Student: The target is a universal stress protein from Desulfonatronum thiosulfatophilum, or possibly one domain of it: MQIKKILCAVDFSPVSDKVADYAKSLAGPLDAEIICIHVVPSGTIYADFGIPMNSMESFCTTMITEGEKTLAAFNEKHFYDKQYRAKVTCGDFSEQILACAKEEQVDMIVMGTHGRKGMDKLLFGSVAEKVLRQAPCPVVAIRPS

The starting design is a 92-residue minibinder: DLEELIEEIYELLEEKYPDKSDATEEIISILYFFATKVKDNEKAKEKFREMLEEFIKELEEIPDDEEAKKKVMKKILIKLMKFHNYLKKVFQ

Modelled complex:
Amino acid sequence: MQIKKILCAVDFSPVSDKVADYAKSLAGPLDAEIICIHVVPSGTIYADFGIPMNSMESFCTTMITEGEKTLAAFNEKHFYDKQYRAKVTCGDFSEQILACAKEEQVDMIVMGTHGRKGMDKLLFGSVAEKVLRQAPCPVVAIRPS
Amino acid sequence: DLEELIEEIYELLEEKYPDKSDATEEIISILYFFATKVKDNEKAKEKFREMLEEFIKELEEIPDDEEAKKKVMKKILIKLMKFHNYLKKVFQ
């Protein structure tokens, strides 16, 4: 097996820096391309609680636009000396990560888990759990601490 | 410091709404987005911190009652929208 494409999923939490560092460390010796994905929430939870969708339109557009800016800065910081591509998508987090992994035929997914720094408790989170169960390739799950 | 509060909110949401992990993930994603926007503005940062601390208090004090849980979640979502509108005014 050759690892040529690594999908790096980031949510801009503190663990995202560690996720990027691991993806970079793996990609270097392997001469692999990094695809960095950020998923913007679809906002379906607001409709579930009776909040009007037209109130959400500007919010969602802003999340996509700012997500693109934030991801660009993030990638320049972490991946400036690597072959990388950036993707911002909107929707269900695990579905979008898995869809990207399948479409791009990535050889590995690197992503974070949840948990407060210095706490004993490890929290995988529902996104990481769903990705681990359904991924078409190996998944490296990075804990915050 | 903001990130520790956000992860505490994640733990509380998973505890109080274990059947709504999708909502939890969306809320947390929005909170981290806000954290990136406020990091270089001390006034906005303090206002964001106050909102996070209010969320923690409300989640800790929520009665074990489904109607109360729905009201608190709706209140959180409305406050997220209001804070977003605040950020748009600050960062126009």

Where do they meet?

Tutor: The binder's first helix lies along the target's loop at His114 to Arg116. Its second helix reaches Pro14, Pro41, Phe93 and Met63, and its fourth covers a hydrophobic patch around Tyr46, Phe49 and Ile51. Every structure and effect here is computed rather than measured.

Student: Take the binder swaps Glu3 to Lys, Glu4 to Pro and Glu26 to Asn. Glu3 rests on the target's Pro14, and Glu4 grazes Arg116 and Lys117. Glu26, in the second helix, packs against Pro41, Ile45 and Phe93 and hydrogen-bonds to Ser42 and the Gly43 backbone. Does predicted binding drop?

Tutor: Yes, sharply. Lys3 keeps Pro14, but Pro4 has no steady contact, and Asn26 loses Phe93 and the hydrogen bonds. Proline may also disturb the first helix, so the blame is uncertain.

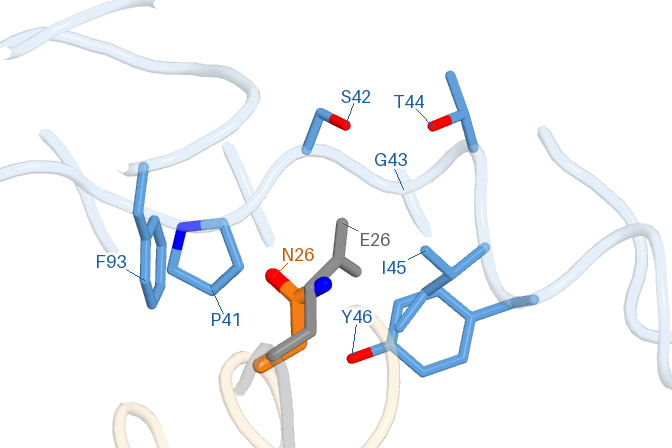
Glu26 to Asn near Pro41, Ser42 and Ile45, with the old side chain gray, the new one orange and target residues blue. Throughout, dashed lines are the polar contacts of just the one model drawn; the text follows the consensus of the predictions, so the two can differ.

Student: Is Glu26 to Leu, alone at that same spot, a predicted gain?

Tutor: No, a large loss. Leu26 packs against Pro41, Ile45 and Tyr46, but loses Phe93 and cannot form side-chain hydrogen bonds. This target loop probably suits a long polar group.

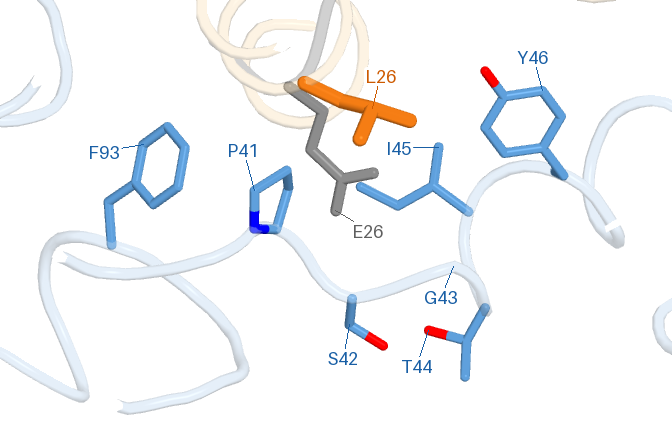
Glu26 to Leu near Pro41, Ile45 and Tyr46.

Student: The binder's Glu7 lies along His114 to Arg116, hydrogen-bonding to His114 and the Gly115 backbone. Which way does Glu7 to Arg shift predicted affinity?

Tutor: Downward. Arg7 only brushes Lys117, and the binder's Glu8 loses its salt bridge to Arg116, though Glu14 gains one. A positive charge probably suits this basic loop poorly.

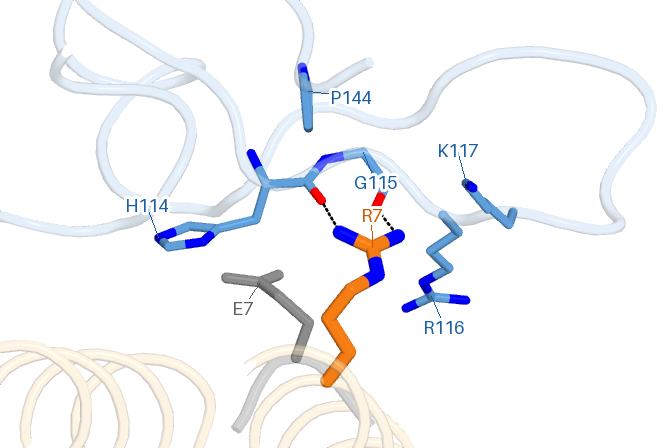
Glu7 to Arg near His114, Arg116 and Lys117.

Student: Leu80, in the binder's fourth helix, hardly reaches Tyr46. Does Leu80 to Ser weaken modelled binding?

Tutor: No, it climbs. Ser80 packs against Tyr46 and hydrogen-bonds to it, while Glu26 trades its Ser42 bond for the Thr44 and Ile45 backbone. A small hydroxyl-bearing residue may let the tyrosine settle closer. This becomes the best design so far.

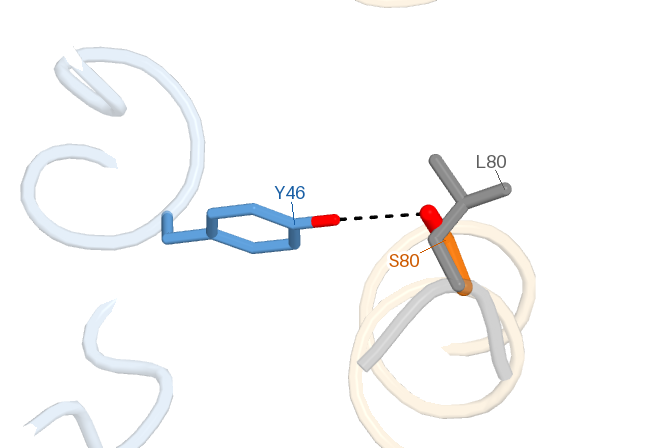
Leu80 to Ser beside Tyr46.

Student: Next door, the binder's Met81 now leans on Tyr46. Is Met81 to Phe expected to gain binding?

Tutor: No, it is neutral, so Met81 stays. Phe81 adds Ile51, Pro52 and Met53, but more contact need not mean a better fit.

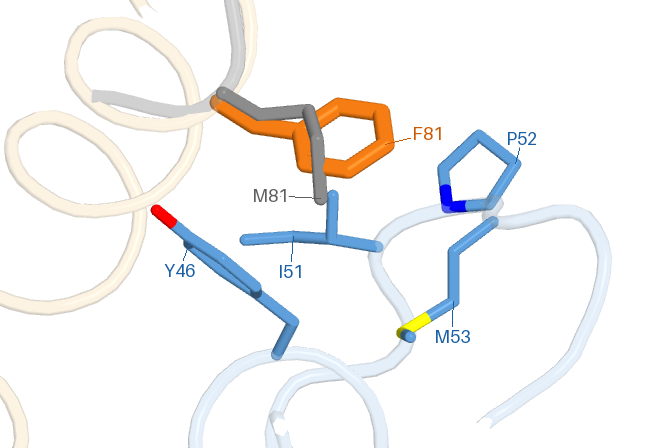
Met81 to Phe near Tyr46, Ile51, Pro52 and Met53.

Student: Combine Met81 to Phe with Tyr10 to Glu and Thr24 to Val. Tyr10 packs against the target's His114 and Leu123, and Thr24 has no steady partner. Where does predicted affinity go?

Tutor: Far down. Glu10 touches Lys117 instead, Val24 still has no partner, and Glu7 loses His114. Since Phe81 alone is neutral, I suspect the lost Tyr10 ring, though Val24 could contribute.

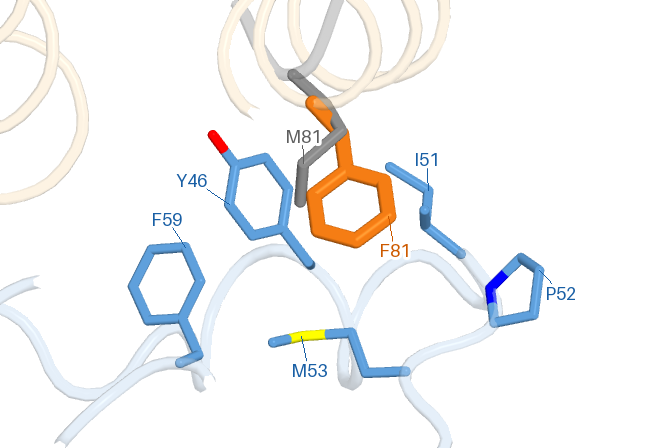
Met81 to Phe near Tyr46, Ile51 and Met53.

Student: Consider Tyr32 to Trp and Thr36 to Tyr in the second helix, with Ile78 to Glu in the fourth. Tyr32 covers the target's Ser13 and Pro14, Thr36 grazes Phe12 and Thr70, and Ile78 meets Ile51. Does predicted binding fall?

Tutor: No, it rises. Trp32 and Glu78 keep the old partners, while Tyr36 packs against Phe12, Thr70 and Phe74, plausibly filling space threonine leaves empty. The binder also shifts, with Glu7 leaving His114 and Glu26 bonding to Tyr46, so no single swap earns the credit. All three carry forward.

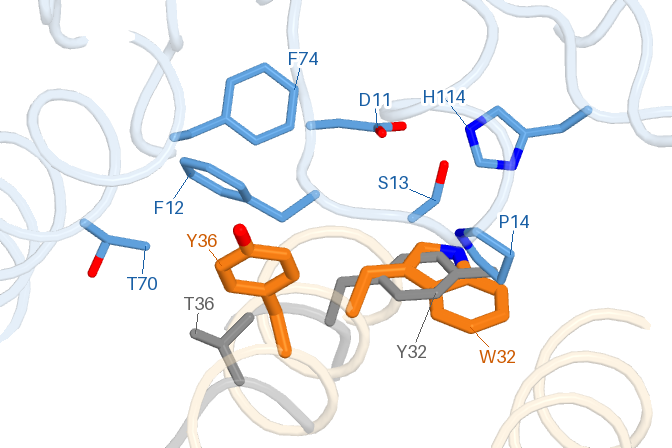
Tyr32 to Trp and Thr36 to Tyr near Phe12, Pro14, Thr70 and Phe74.

Student: Is Glu7 to Ile with Trp32 to Phe and Lys88 to Ser a predicted gain? Glu7 now just brushes Lys117, Trp32 covers Ser13 and Pro14, and Lys88 rests on Thr62.

Tutor: No, it loses binding. Ile7 meets Arg116 and Phe32 adds His114, but Ser88 lets go of Thr62. Either the shorter side chain there or the smaller ring at 32 might be responsible.

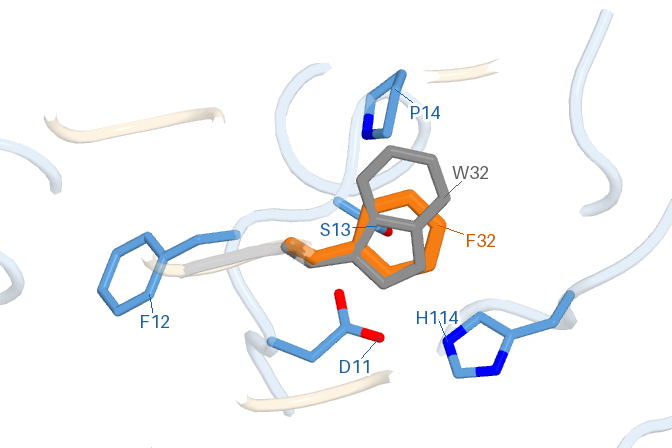
Trp32 to Phe near Ser13, Pro14 and His114.

Student: Tyr36 sits against Phe12, Thr70 and Phe74. The binder's His84 lies on Phe59, Thr62, Met63 and Glu66, hydrogen-bonding to Thr62. How do Tyr36 to Met and His84 to Tyr move expected affinity?

Tutor: Downward. Met36 only skims Phe12 and Thr70, and Tyr84 keeps the hydrogen bond but loses Met63 and Glu66. Looser packing at either place could explain it.

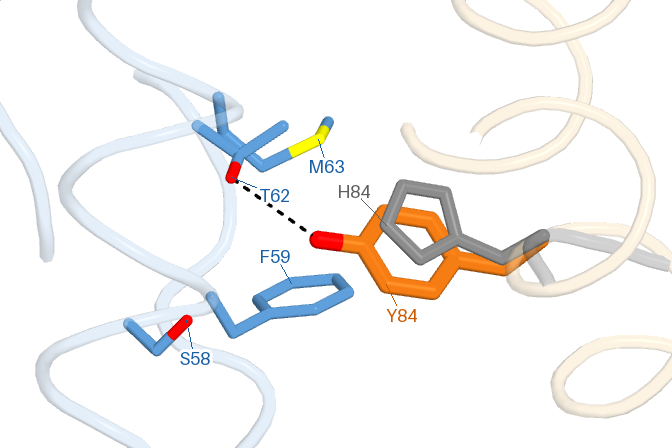
His84 to Tyr near Phe59, Thr62 and Met63, with the old binder laid onto the new pose.

Student: Take Glu11 to Gln, Ala23 to Ile and Phe34 to Arg. Ala23 packs against the target's Ile45 and Tyr46, while Glu11 grazes Lys117 and Phe34 grazes Met63. Does computed binding drop?

Tutor: No, it holds steady, and none is kept. Ile23 trades Tyr46 for Phe49, while Gln11 and Arg34 remain marginal, which may be why little changes.

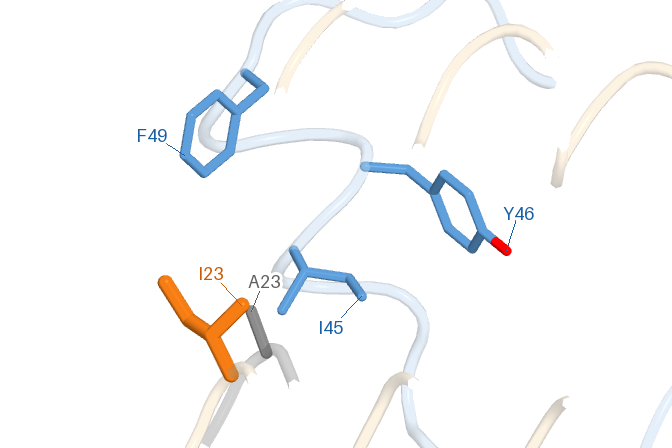
Ala23 to Ile near Ile45, Tyr46 and Phe49.

Student: The binder's Ile27 scarcely meets Tyr46, and its Gln92, at the chain's end, has no steady contact. Are Ile27 to Val and Gln92 to Asn a predicted gain?

Tutor: No, they are neutral. Val27 still grazes Tyr46 and Asn92 stays free, so these conservative swaps probably have little to disturb.

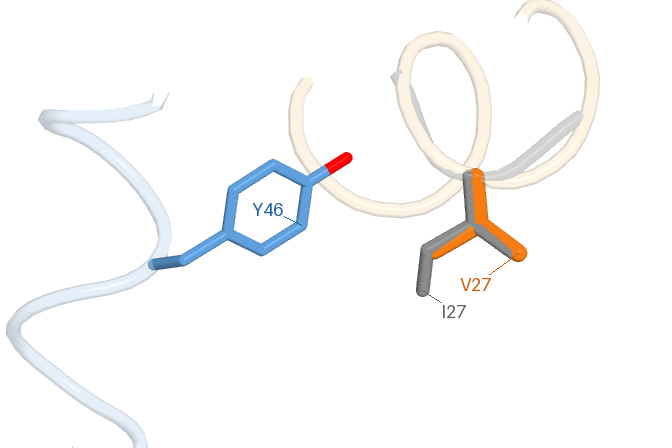
Ile27 to Val beside Tyr46.

Student: Phe33, in the binder's second helix, nestles among Phe12, Met63, Glu66, Gly67 and Thr70. Which way do Phe33 to Ala and Glu7 to Asp, near Lys117, push predicted affinity?

Tutor: Down. Asp7 is as marginal as Glu7, but Ala33 loses all steady contact. The emptied pocket is the likelier cause.

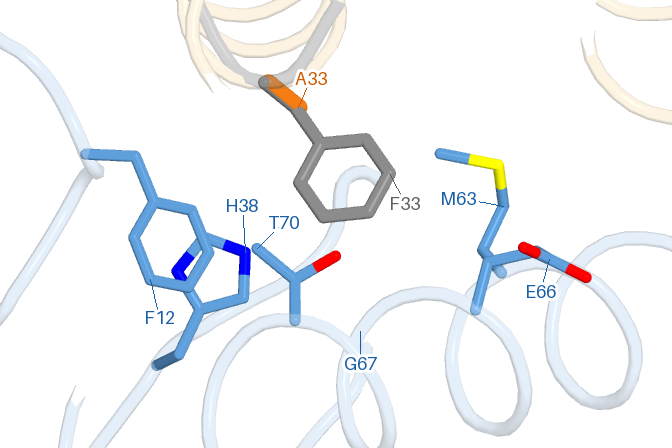
Phe33 to Ala near Phe12, Met63 and Thr70.

Student: Lys20, in a binder loop, forms a salt bridge with Asp48 and touches Phe49. Does Lys20 to Tyr reduce modelled binding?

Tutor: No, it stays level, and the swap is set aside. Tyr20 keeps Phe49 without the salt bridge, suggesting that charge pair is dispensable.

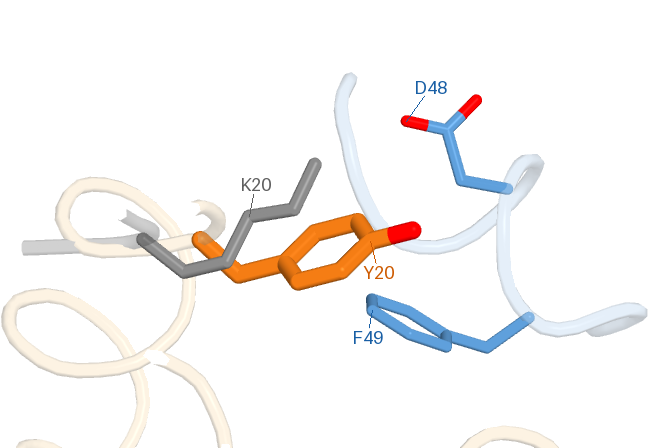
Lys20 to Tyr beside Asp48 and Phe49.

Student: What about Glu3 to Phe, Ala23 to Ile and Glu78 to Arg? Glu3 touches the target's Pro14, Ala23 touches Ile45 and Tyr46, and Glu78 touches Ile51. Is that an expected gain?

Tutor: No, it is neutral. Phe3 adds Ser13, Ile23 adds Phe49, and Arg78 keeps Ile51. Position 78 may touch mainly through its carbon chain, leaving the charge less important.

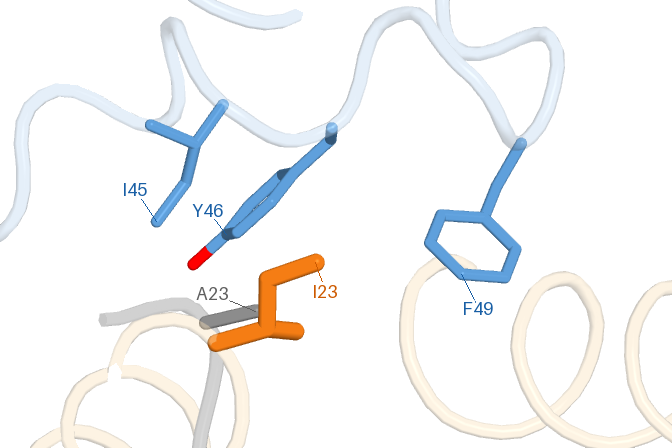
Ala23 to Ile beside Ile45, Tyr46 and Phe49.

Student: Return to the pocket between the target's Phe12 and Met63. Where does Phe33 to Leu alone send predicted affinity?

Tutor: Downward. Leu33 keeps Phe12 and Thr70 but loses Met63, Glu66 and Gly67. Being hydrophobic seems insufficient, and the flat ring probably spans the pocket better.

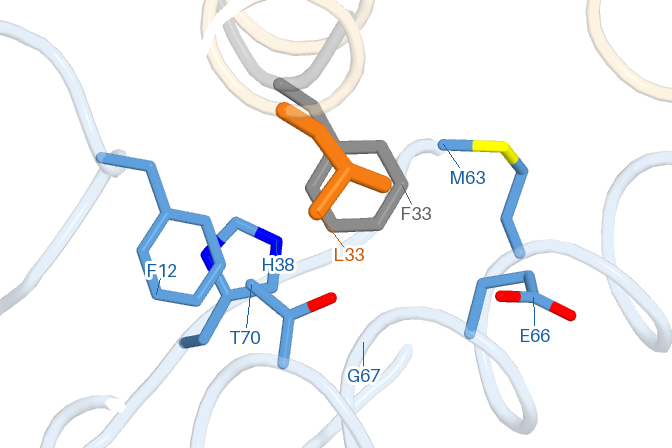
Phe33 to Leu near Phe12, Met63, Gly67 and Thr70.

Student: In the first helix, Glu3 rests on Pro14 and Glu11 skims Lys117. Do Glu3 to Gln and Glu11 to Asp lower predicted binding?

Tutor: No, it holds steady. Gln3 keeps Pro14 and Asp11 packs against Lys117. Both positions appear tolerant, and neither swap is kept.

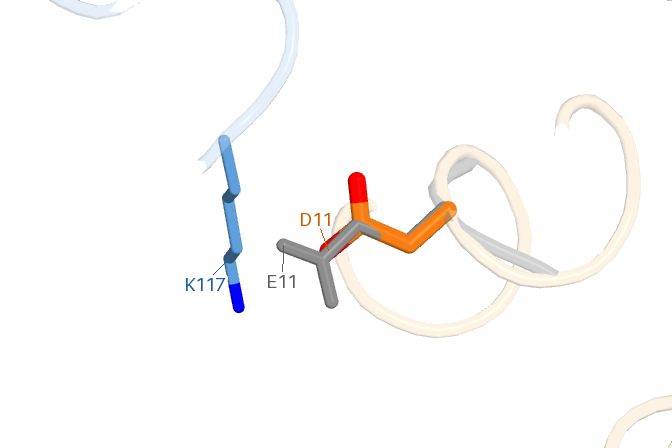
Glu11 to Asp beside Lys117.

Student: Join Glu11 to Asp with Phe33 to Ile and Tyr36 to Met, replacing the rings that share the target's Phe12 and Thr70. Is that a predicted gain?

Tutor: No, a loss. Ile33 touches only His38 and Met63, Met36 misses Phe74, and Asp11 grazes Met119. Asp11 is tolerated in the previous mutant, so the missing rings are the likelier cause.

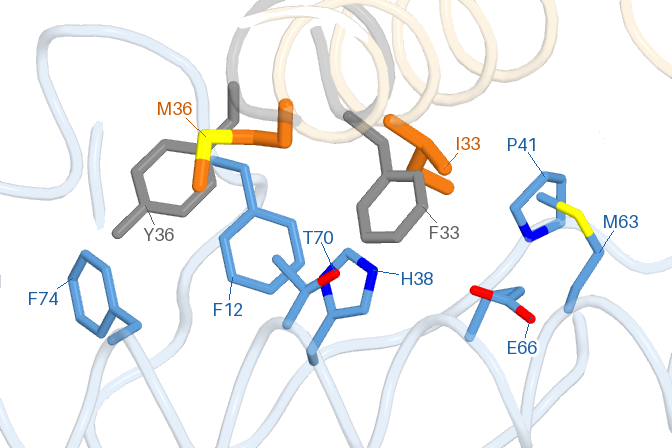
Phe33 to Ile and Tyr36 to Met near Phe12, His38, Met63 and Thr70.

Student: The binder's Glu25 hydrogen-bonds to Ser126 and packs against Val127. Which way does Glu25 to Lys shift expected affinity?

Tutor: Neither way, so Glu25 stays. Lys25 bonds to the Gly125 backbone but sits near the like-charged Lys130, which loses its salt bridge to the binder's Asp22. Glu7 gains one with Arg116, perhaps compensating.

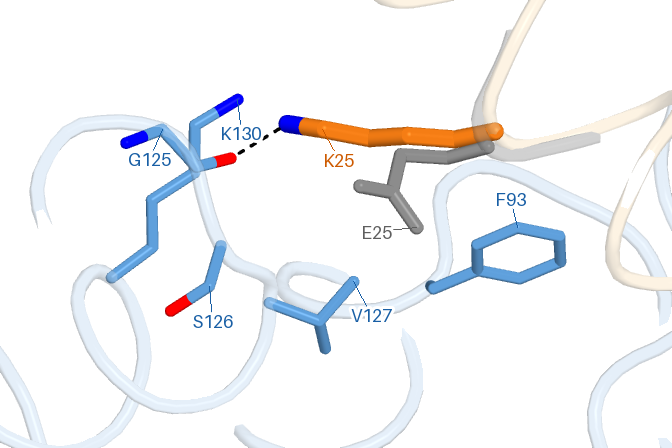
Glu25 to Lys near Gly125, Ser126 and Lys130.

Student: The binder's Lys37 forms a salt bridge with Glu66, and its His84 hydrogen-bonds to Thr62 beside Phe59, Met63 and Glu66. Do Lys37 to Leu and His84 to Leu make predicted binding drop?

Tutor: No, it climbs, and both are kept. Leu37 only brushes Thr70, while Leu84 packs against Phe59, Thr62 and Met63. Both polar links vanish, so a compact hydrophobic residue may suit this face better, though the swaps cannot be separated.

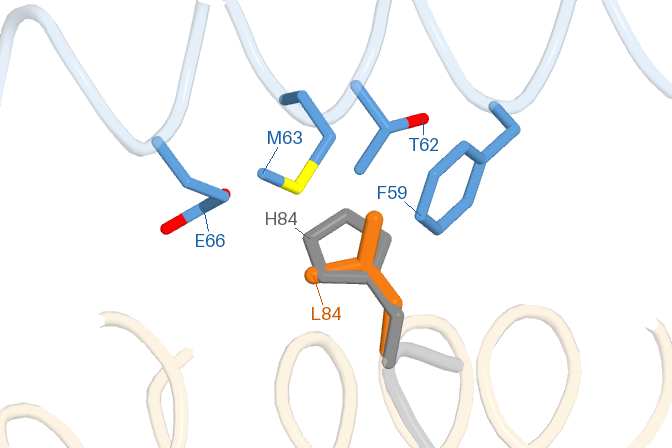
His84 to Leu near Phe59, Thr62, Met63 and Glu66.

Student: Which design is best overall?

Tutor: That one, predicted to bind far better than the start, with a confidently modelled interface. It carries Tyr32 to Trp, Thr36 to Tyr, Lys37 to Leu, Ile78 to Glu, Leu80 to Ser and His84 to Leu: DLEELIEEIYELLEEKYPDKSDATEEIISILWFFAYLVKDNEKAKEKFREMLEEFIKELEEIPDDEEAKKKVMKKILEKSMKFLNYLKKVFQ

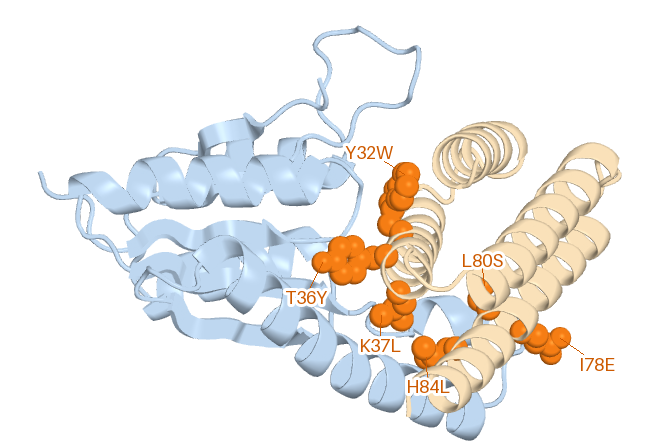
The final complex, with the target pale blue, the binder pale orange and side chains that differ from the start as orange spheres.

Student: So what does this target want from a binder?

Tutor: The predictions favor an aromatic second helix: Phe33 between the target's Phe12 and Met63 and, less certainly, Trp32 over Pro14 and Tyr36 against Phe12 and Thr70. They favor glutamate at 26 beside Pro41 and Ile45, and probably tyrosine at 10 against His114. In the fourth helix, Leu77, Met81 and Leu84 supply hydrophobic cover from Tyr46 to Met63. Serine beats leucine at 80, although neither its hydrogen bond nor those of Glu26 persist in the final model.

The predictions argue against replacing the Phe33 ring with an aliphatic side chain, putting leucine at 26, or pointing arginine from 7 toward the target's basic loop. Extra bulk at 23 or 81 brings no evident benefit, and the binder's salt bridges to Asp48 and Glu66 appear expendable.